# Designing a binder to the CO dehydrogenase/acetyl-CoA synthase epsilon subunit

The surface covered on this archaeal target, the epsilon subunit of the CO dehydrogenase/acetyl-CoA synthase complex, is a helical patch of mixed hydrophobic and polar residues, bordered by loops. An 89-residue minibinder lays its β-sheet across it. All structures and binding effects here are model predictions, and experiments might disagree.

Target sequence: MIRRPIPWRPTARTGPRQGVAVDARTMKRIIAEAENPIVVAGPKVRHDPLYLELALGISKRYGAPIFATGGSIRAFAEKGVKARQIGLLQLVNRLLDPEWKVGKGRVDVAVFIGTEYAIANNVFSTLKNWGDVKTLSISPYFQPNATVSFGNTSEEIFKEYMEELQR

Starting binder: MSFVDRVTEELEKAYPDYAEFIRRALRAAEEKGFKPIVGELPIPAKDYDEVGAFYLPDDGVVNFFARKGDRKELIAMVNLKTRTYIVEQ

Modelled complex:
């Protein structure tokens, strides 16, 4: 059996890295500084108008294409807004692919809105260890595996953060 | 039915040739906290050259990748600590 060292033993990035907790103003600046951002919309967008409004607002404000996961595509279609339907696993594969391009080039920032907590955590862990994309978690719960996340917030503070991201 | 059995059953639908490998990988990780799995070498299948299991022990995640030539595809993310998984089939 010929050994295949490169394809089968990708080096995981070393060391546990905990994401940085930030407030809405800092999150907003990070998104604004992105060269080629995307929005990843999860299943909460289907049922919570605040998450849908936020995804639309961030996409419009920063020119970030929307990738609709978890069956959220219908919510965007009902609003007449262009979004790309994609499975979450398939999207992670695209984000890990150095040849995948969106708009001007490779995605440098992926803004996650409305993905379930445990599912998002698995995605962030995978992207942290195998990919280069910065992951931004828009959630009232801290995501230690995201590059950048809000800290744990009350529902009231999270709503204020969601509004600030759209100003 | 155990969590490992449920995940293996889901993945067997898309990757029937790898079901036993997937089950062994998850059970070994569950029992011993992500030590290398017995027979950790990839096994061939009809549509892929190899499938491998890669452990992220700090997070409790096992990533399964399938390789064909130079291309590598993530086919599952499984978290043994939270008992969640993503297989997208």
């Amino acid at each position: 059996m010929i050994r295949r060292p490169i394809p089968w033993r990708p080096t995981a990035r070393t060391g546990p890295r905990q994401g940085v907790a930030v407030d809405a103003r800092t999150m907003k600046r990070i998104i604004a500084e992105a060269e080629n951002p995307i929005v990843v919309a999860g299943p909460k967008v289907r049922h919570d108008p605040l998450y849908l409004e936020l995804a639309l607002g961030i996409s419009k404000r920063y020119g970030a294409p929307i990738f609709a996961t978890g069956g959220s595509i219908r919510a965007f279609a009902e609003k007449g807004v262009k979004a790309r339907q994609i499975g979450l696993l398939q999207l992670v594969n695209r984000l890990l692919d150095p040849e995948w391009k969106v708009g001007k080039g490779r995605v440098d920032v992926a803004v996650f809105i409305g993905t379930e907590y445990a599912i998002a955590n698995n995605v962030f862990s995978t992207l942290k260890n195998w990919g280069d994309v910065k992951t931004l978690s828009i959630s009232p719960y801290f995501q230690p595996n995201a590059t950048v996340s809000f800290g744990n917030t009350s529902e009231e503070i999270f709503k204020e953060y969601m509004e600030e991201l759209q100003r | 039915m155990s969590f490992v059995d449920r995940v293996t059953e889901e993945l067997e639908k898309a990757y029937p040739d790898y079901a036993e490998f997937i089950r062994r990988a998850l059970r070994a990780a569950e029992e011993k906290g992500f030590k290398p799995i017995v027979g950790e070498l990839p096994i061939p299948a009809k549509d892929y050259d190899e499938v491998g299991a890669f452990y992220l022990p700090d997070d409790g995640v096992v990533n399964f990748f399938a390789r064909k030539g130079d291309r590598k595809e993530l086919i599952a993310m499984v978290n043994l600590k939270t008992r969640t998984y993503i297989v997208e089939q």

The target's helices present L89, V92, I119 and V123 alongside polar N122, S125, T126 and N129 and aromatic W130. Its loops contribute W8, T14 and N145. Each trial mutates the parent, meaning the best binder so far, and mutations always refer to binder positions.

## The sheet against the helices

Trial 1 is E73S+M77A. E73 only grazes target N93, while M77 rests against target L89, V92, V123 and T126. The pair is predicted to impair binding. S73 remains peripheral, and A77 makes only a backbone hydrogen bond to target N122. Alanine probably leaves the hydrophobic patch underfilled.

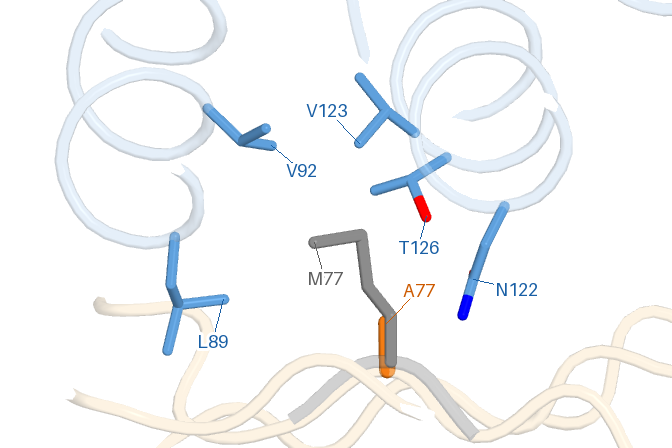
M77A beside target L89, V92, V123 and T126, with the old side chain gray, the new one orange and target residues blue. The close-ups each come from a single predicted structure, whose polar contacts are dashed; the text follows the consensus of the predictions, so the two can differ.

In trial 2, I75W+T84M replaces an isoleucine that brushes target L89 and a threonine that touches target A118 and hydrogen-bonds to N122. The modelled interface deteriorates sharply. W75 gains no real contact, and M84 reaches target I119 but gives up the hydrogen bond. Binder L74 also leaves target V92. The lost bond or the tryptophan's bulk could be responsible.

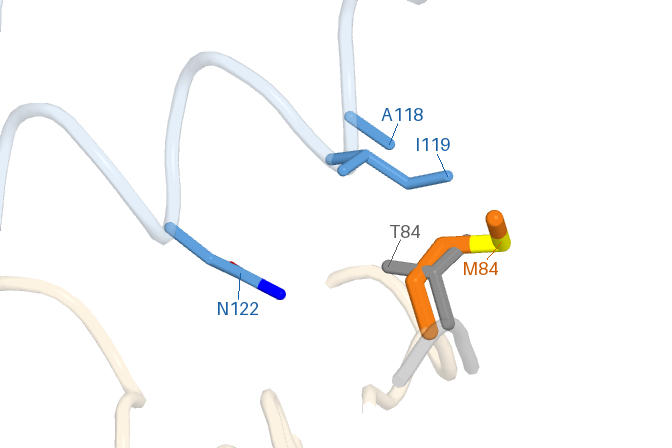
T84M with target A118, I119 and N122.

Trial 3 makes G52F+F54T. G52 scarcely meets target W8, whereas F54 lies against target W8, P10 and W130. Predicted binding is essentially unchanged, and the parent stays. F52 finds no lasting contact and T54 keeps only target W130, suggesting that the ring's reach to the loop is dispensable.

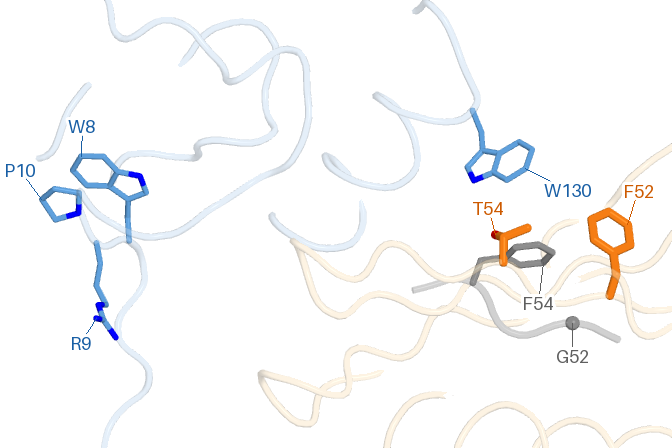
G52F+F54T near target W8, P10 and W130.

Trial 4, E50D+L74A, shortens two side chains. E50 leans on and hydrogen-bonds to target W8. L74 covers target L89 and V92, with a backbone hydrogen bond to N93. This is expected to reduce affinity greatly. D50 no longer holds the target, and A74 retains only the backbone bond. Both losses of reach plausibly contribute.

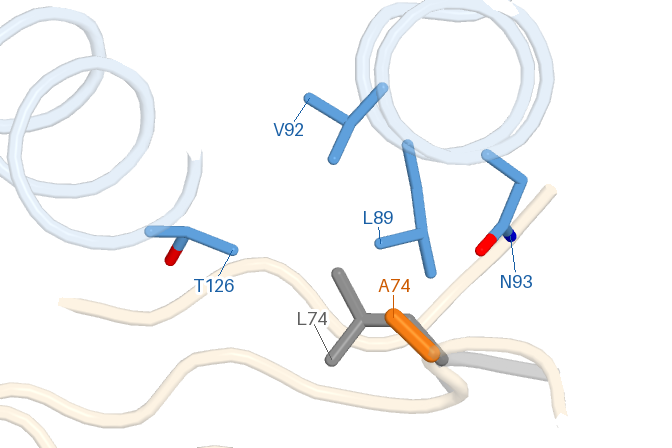
L74A with target L89, V92 and N93.

F54V+T84I, trial 5, revisits the ring on target W8, P10 and W130 and the threonine at target A118 and N122. It underperforms in silico. V54 still touches target P10 and W130, while I84 contacts A118 and I119 and bonds to N122 through the backbone. Since the ring was expendable in trial 3, the missing threonine hydroxyl is the likelier cause.

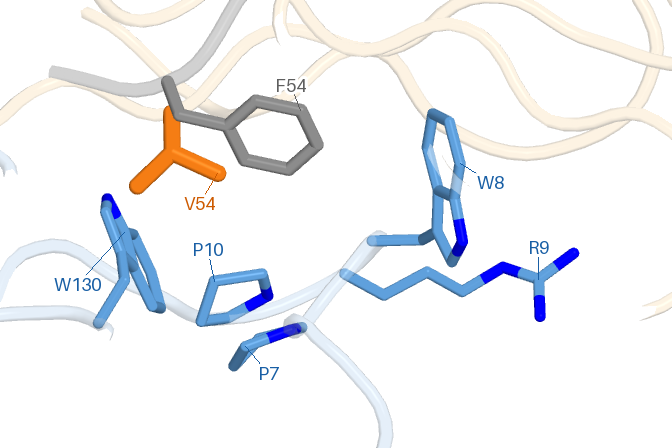
F54V near target W8, P10 and W130.

## Polar contacts and their neighbours

Trial 6 tests E50W+N63M. E50 engages target W8, and N63 hydrogen-bonds to target T126 and W130. The variant comes out far behind in the prediction. No reliable binding pose emerges, so its contacts are unknown. Methionine cannot reproduce the amide's hydrogen bonds, though the tryptophan may also interfere.

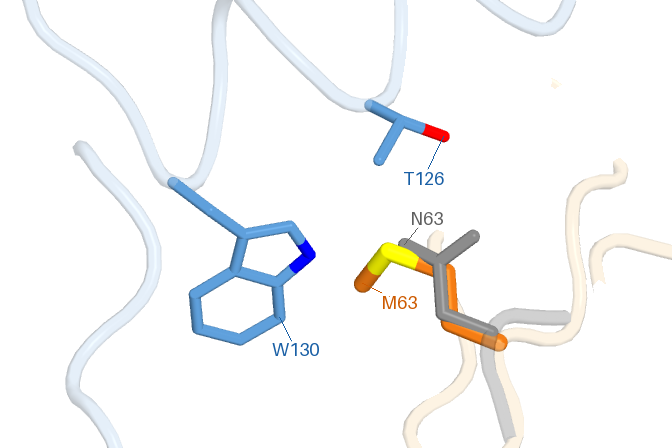
N63M, overlaid on the parent's pose, with target T126 and W130.

Trial 7 alters a binder loop with D58L+D59Y. D58 has no persistent contact, while D59 hydrogen-bonds to target S125 and N145. The change is predicted to impair binding severely. Again the model cannot place the binder with confidence. Large, less polar residues may suit neither this loop nor the hydrogen-bonding groups opposite it.

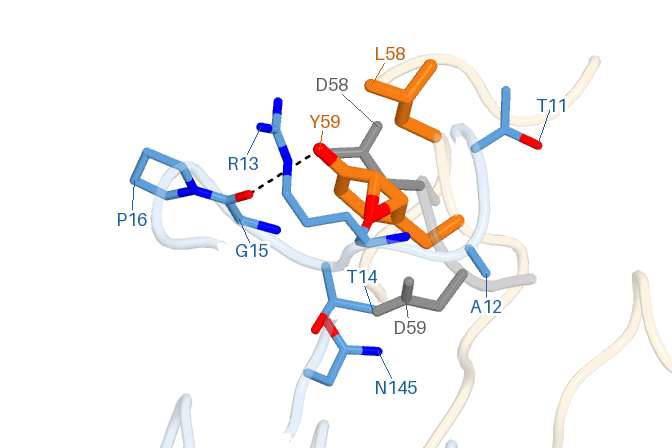
D58L+D59Y near target residues T11 to P16 and N145.

In trial 8, G52A+M77L changes the glycine near target W8 and the methionine on target L89, V92, V123 and T126. The result is level with the parent in silico, and is not kept. A52 makes no stable contact and L77 shifts to target N122, while binder F65 and I86 pick up target L96 and L88, respectively. Leucine's bulk and this repacking may compensate in a way that alanine at 77 does not.

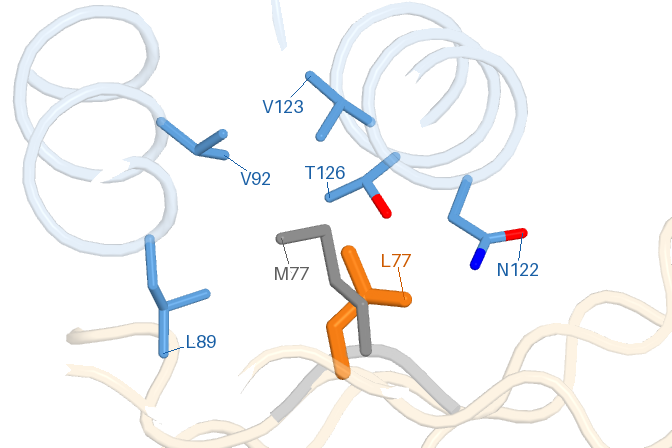
M77L among target L89, V92, N122, V123 and T126.

Trial 9, N63P+I75M, replaces the asparagine bonded to target T126 and W130 and the isoleucine at the fringe of target L89. The modelled interface deteriorates. P63 touches target W130 without hydrogen bonding, M75 stays marginal, and a new salt bridge from binder R71 to target D97 does not rescue the design. The lost amide is a likely cause, and proline also fits poorly in a strand.

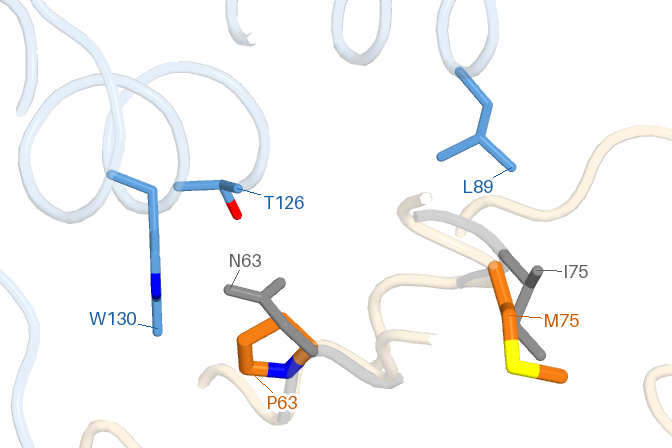
N63P+I75M with target L89, T126 and W130.

## The periphery and the edge of the sheet

Trial 10 introduces P36R+D47T, in the first strand and a loop, where neither original residue holds the target. It outperforms the parent in silico and takes its place. The new residues make no steady contact either, and binder D59 loses its bond to target N145. The contacts do not explain the gain.

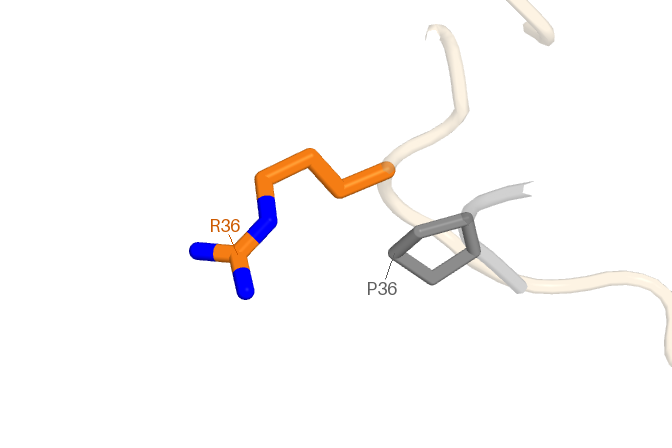
P36R, with the previous binder overlaid on the new pose and no target residue near enough to draw.

Trial 11 adds G52T+V61I. In this parent G52 is clear of the target, and V61 rests on target N122. The pair is expected to enhance affinity, and both mutations carry forward. T52 makes no lasting contact, while I61 spans target N122 and S125. Isoleucine's extra carbon may improve the fit, and threonine generally favors a strand more than glycine does, but their effects are not separated.

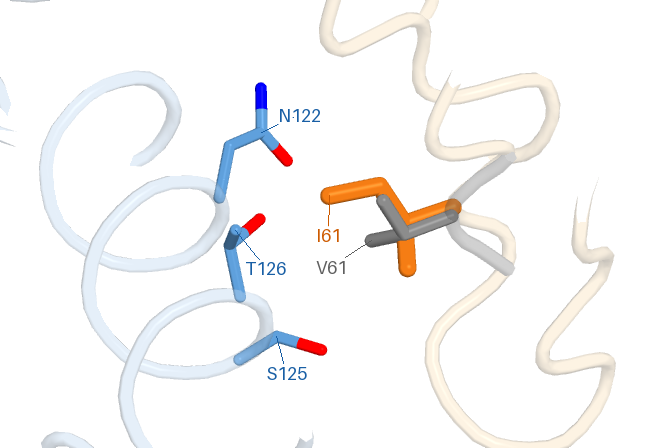
V61I with target N122, S125 and T126.

L56N+K81R, trial 12, exchanges a leucine lying on target N129 and a lysine with no regular partner. Predicted affinity holds steady, so the parent remains. N56 barely reaches target N129, which now hydrogen-bonds to binder D59. R81 touches target T11 but approaches the like-charged R13. These gains and costs may cancel.

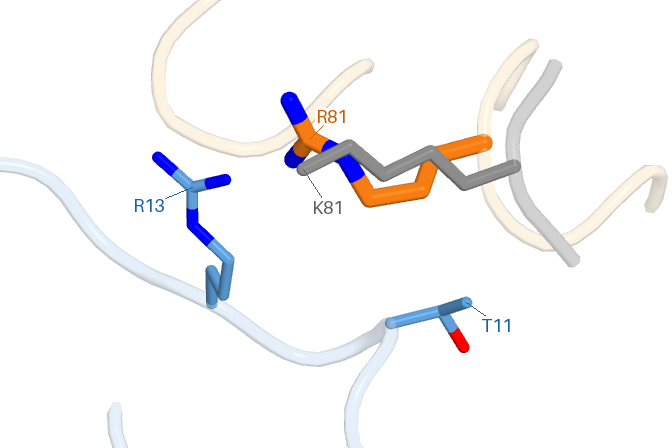
K81R near target T11 and R13.

## The hydrophobic patch and its rim

Trial 13 is Y15W+E88I, at two loop residues that skim target L89. The design comes out behind in the prediction. W15 has no stable contact and I88 meets target Q90. Further in, binder L74, M77 and I86 lose target T126, V92 and I119, respectively, despite some new contacts nearby. Changing the rim may unsettle the central packing.

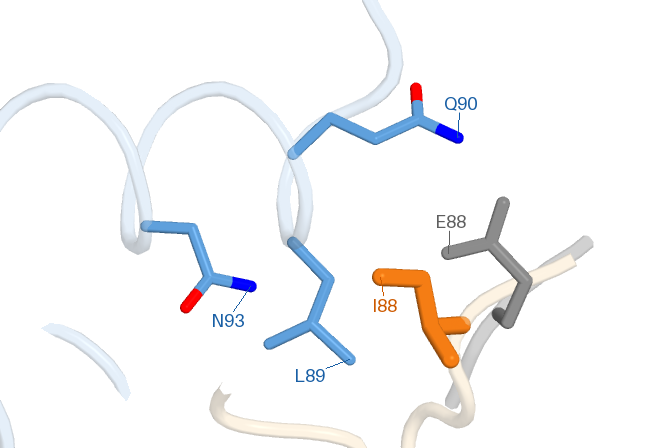
E88I with target L89, Q90 and N93.

Trial 14 makes E73F+M77A, at the glutamate beside target N93 and the methionine covering target L89, V92, V123 and T126. It is expected to reduce affinity. F73 stays marginal and A77 only brushes target T126. Alanine has now fallen short with two different residues at 73, which points to missing bulk at 77.

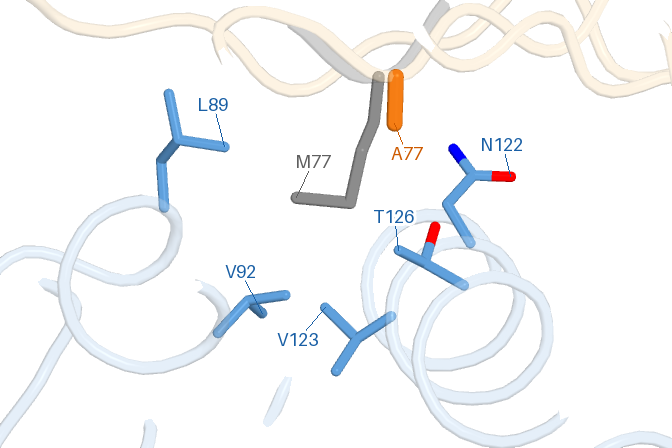
M77A facing target L89, V92, V123 and T126.

## The binder loop facing target T14

Trial 15 tests L56F+D59P. L56 sits on target N129, and in this parent D59 hydrogen-bonds to target T14 and S125. The variant underperforms badly in silico. F56 touches target T14 and N129, and P59 touches A12 and T14, but the aspartate's bonds are gone. As in trial 7, losing that carboxylate is a plausible cause, and proline may additionally distort the loop.

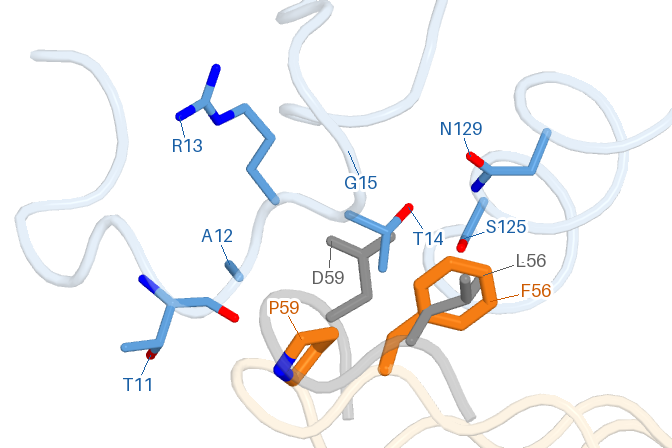
L56F+D59P near target A12, T14, S125 and N129.

Trial 16, D58I+R83E, changes an aspartate that now lies against target T14 and G15 and an arginine without a steady contact. The pair is predicted to impair binding. I58 keeps only target T14, and E83 finds no partner. Binder D59 regains target N145, but I61 and L74 lose target S125 and T126, respectively. A hydrophobic residue may shift this loop, though the charge reversal could also matter.

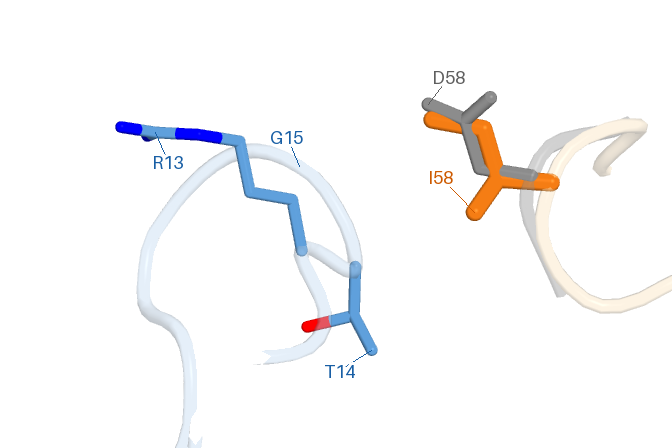
D58I with target R13, T14 and G15.

## What the target wants

The best design is the one from trial 11, carrying P36R+D47T+G52T+V61I. It is predicted to improve binding over the start, with a confidently modelled interface.

Final binder: MSFVDRVTEELEKAYPDYAEFIRRALRAAEEKGFKRIVGELPIPAKTYDEVTAFYLPDDGIVNFFARKGDRKELIAMVNLKTRTYIVEQ

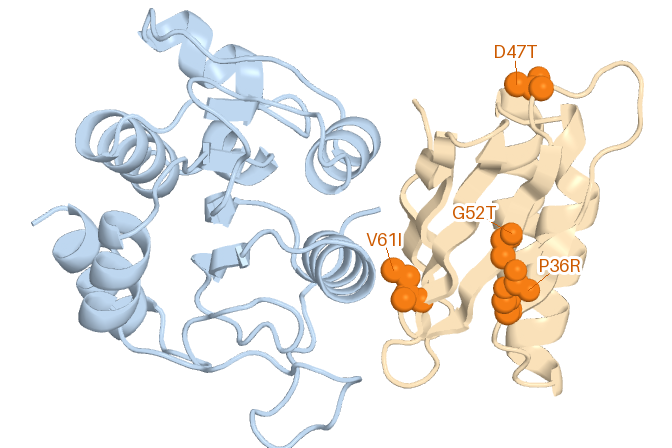
The final complex, with the target pale blue, the binder pale orange and the side chains that differ from the start as orange spheres.

The predictions favor substantial aliphatic side chains at binder 74, 77 and 86, covering target L89, V92, I119 and V123. Leucine appears able to replace methionine at 77, but variants with alanine at 74 or 77 fall behind. Isoleucine at 61 fits against target N122 and S125. Binder F54 and F65 cover target W130, although 54 can be smaller.

Around this packing, the predictions favor short polar side chains: binder D59 for target T14 and S125, N63 for target T126 and W130, and T84, alongside the untested N79, for target N122. Every variant that replaces D59, N63 or T84 loses ground, though always with a second mutation present. The modelled preference is to avoid hydrophobic residues or proline at these hydrogen-bonding positions, hydrophobic replacements for D58, and added bulk at the rim near target L89.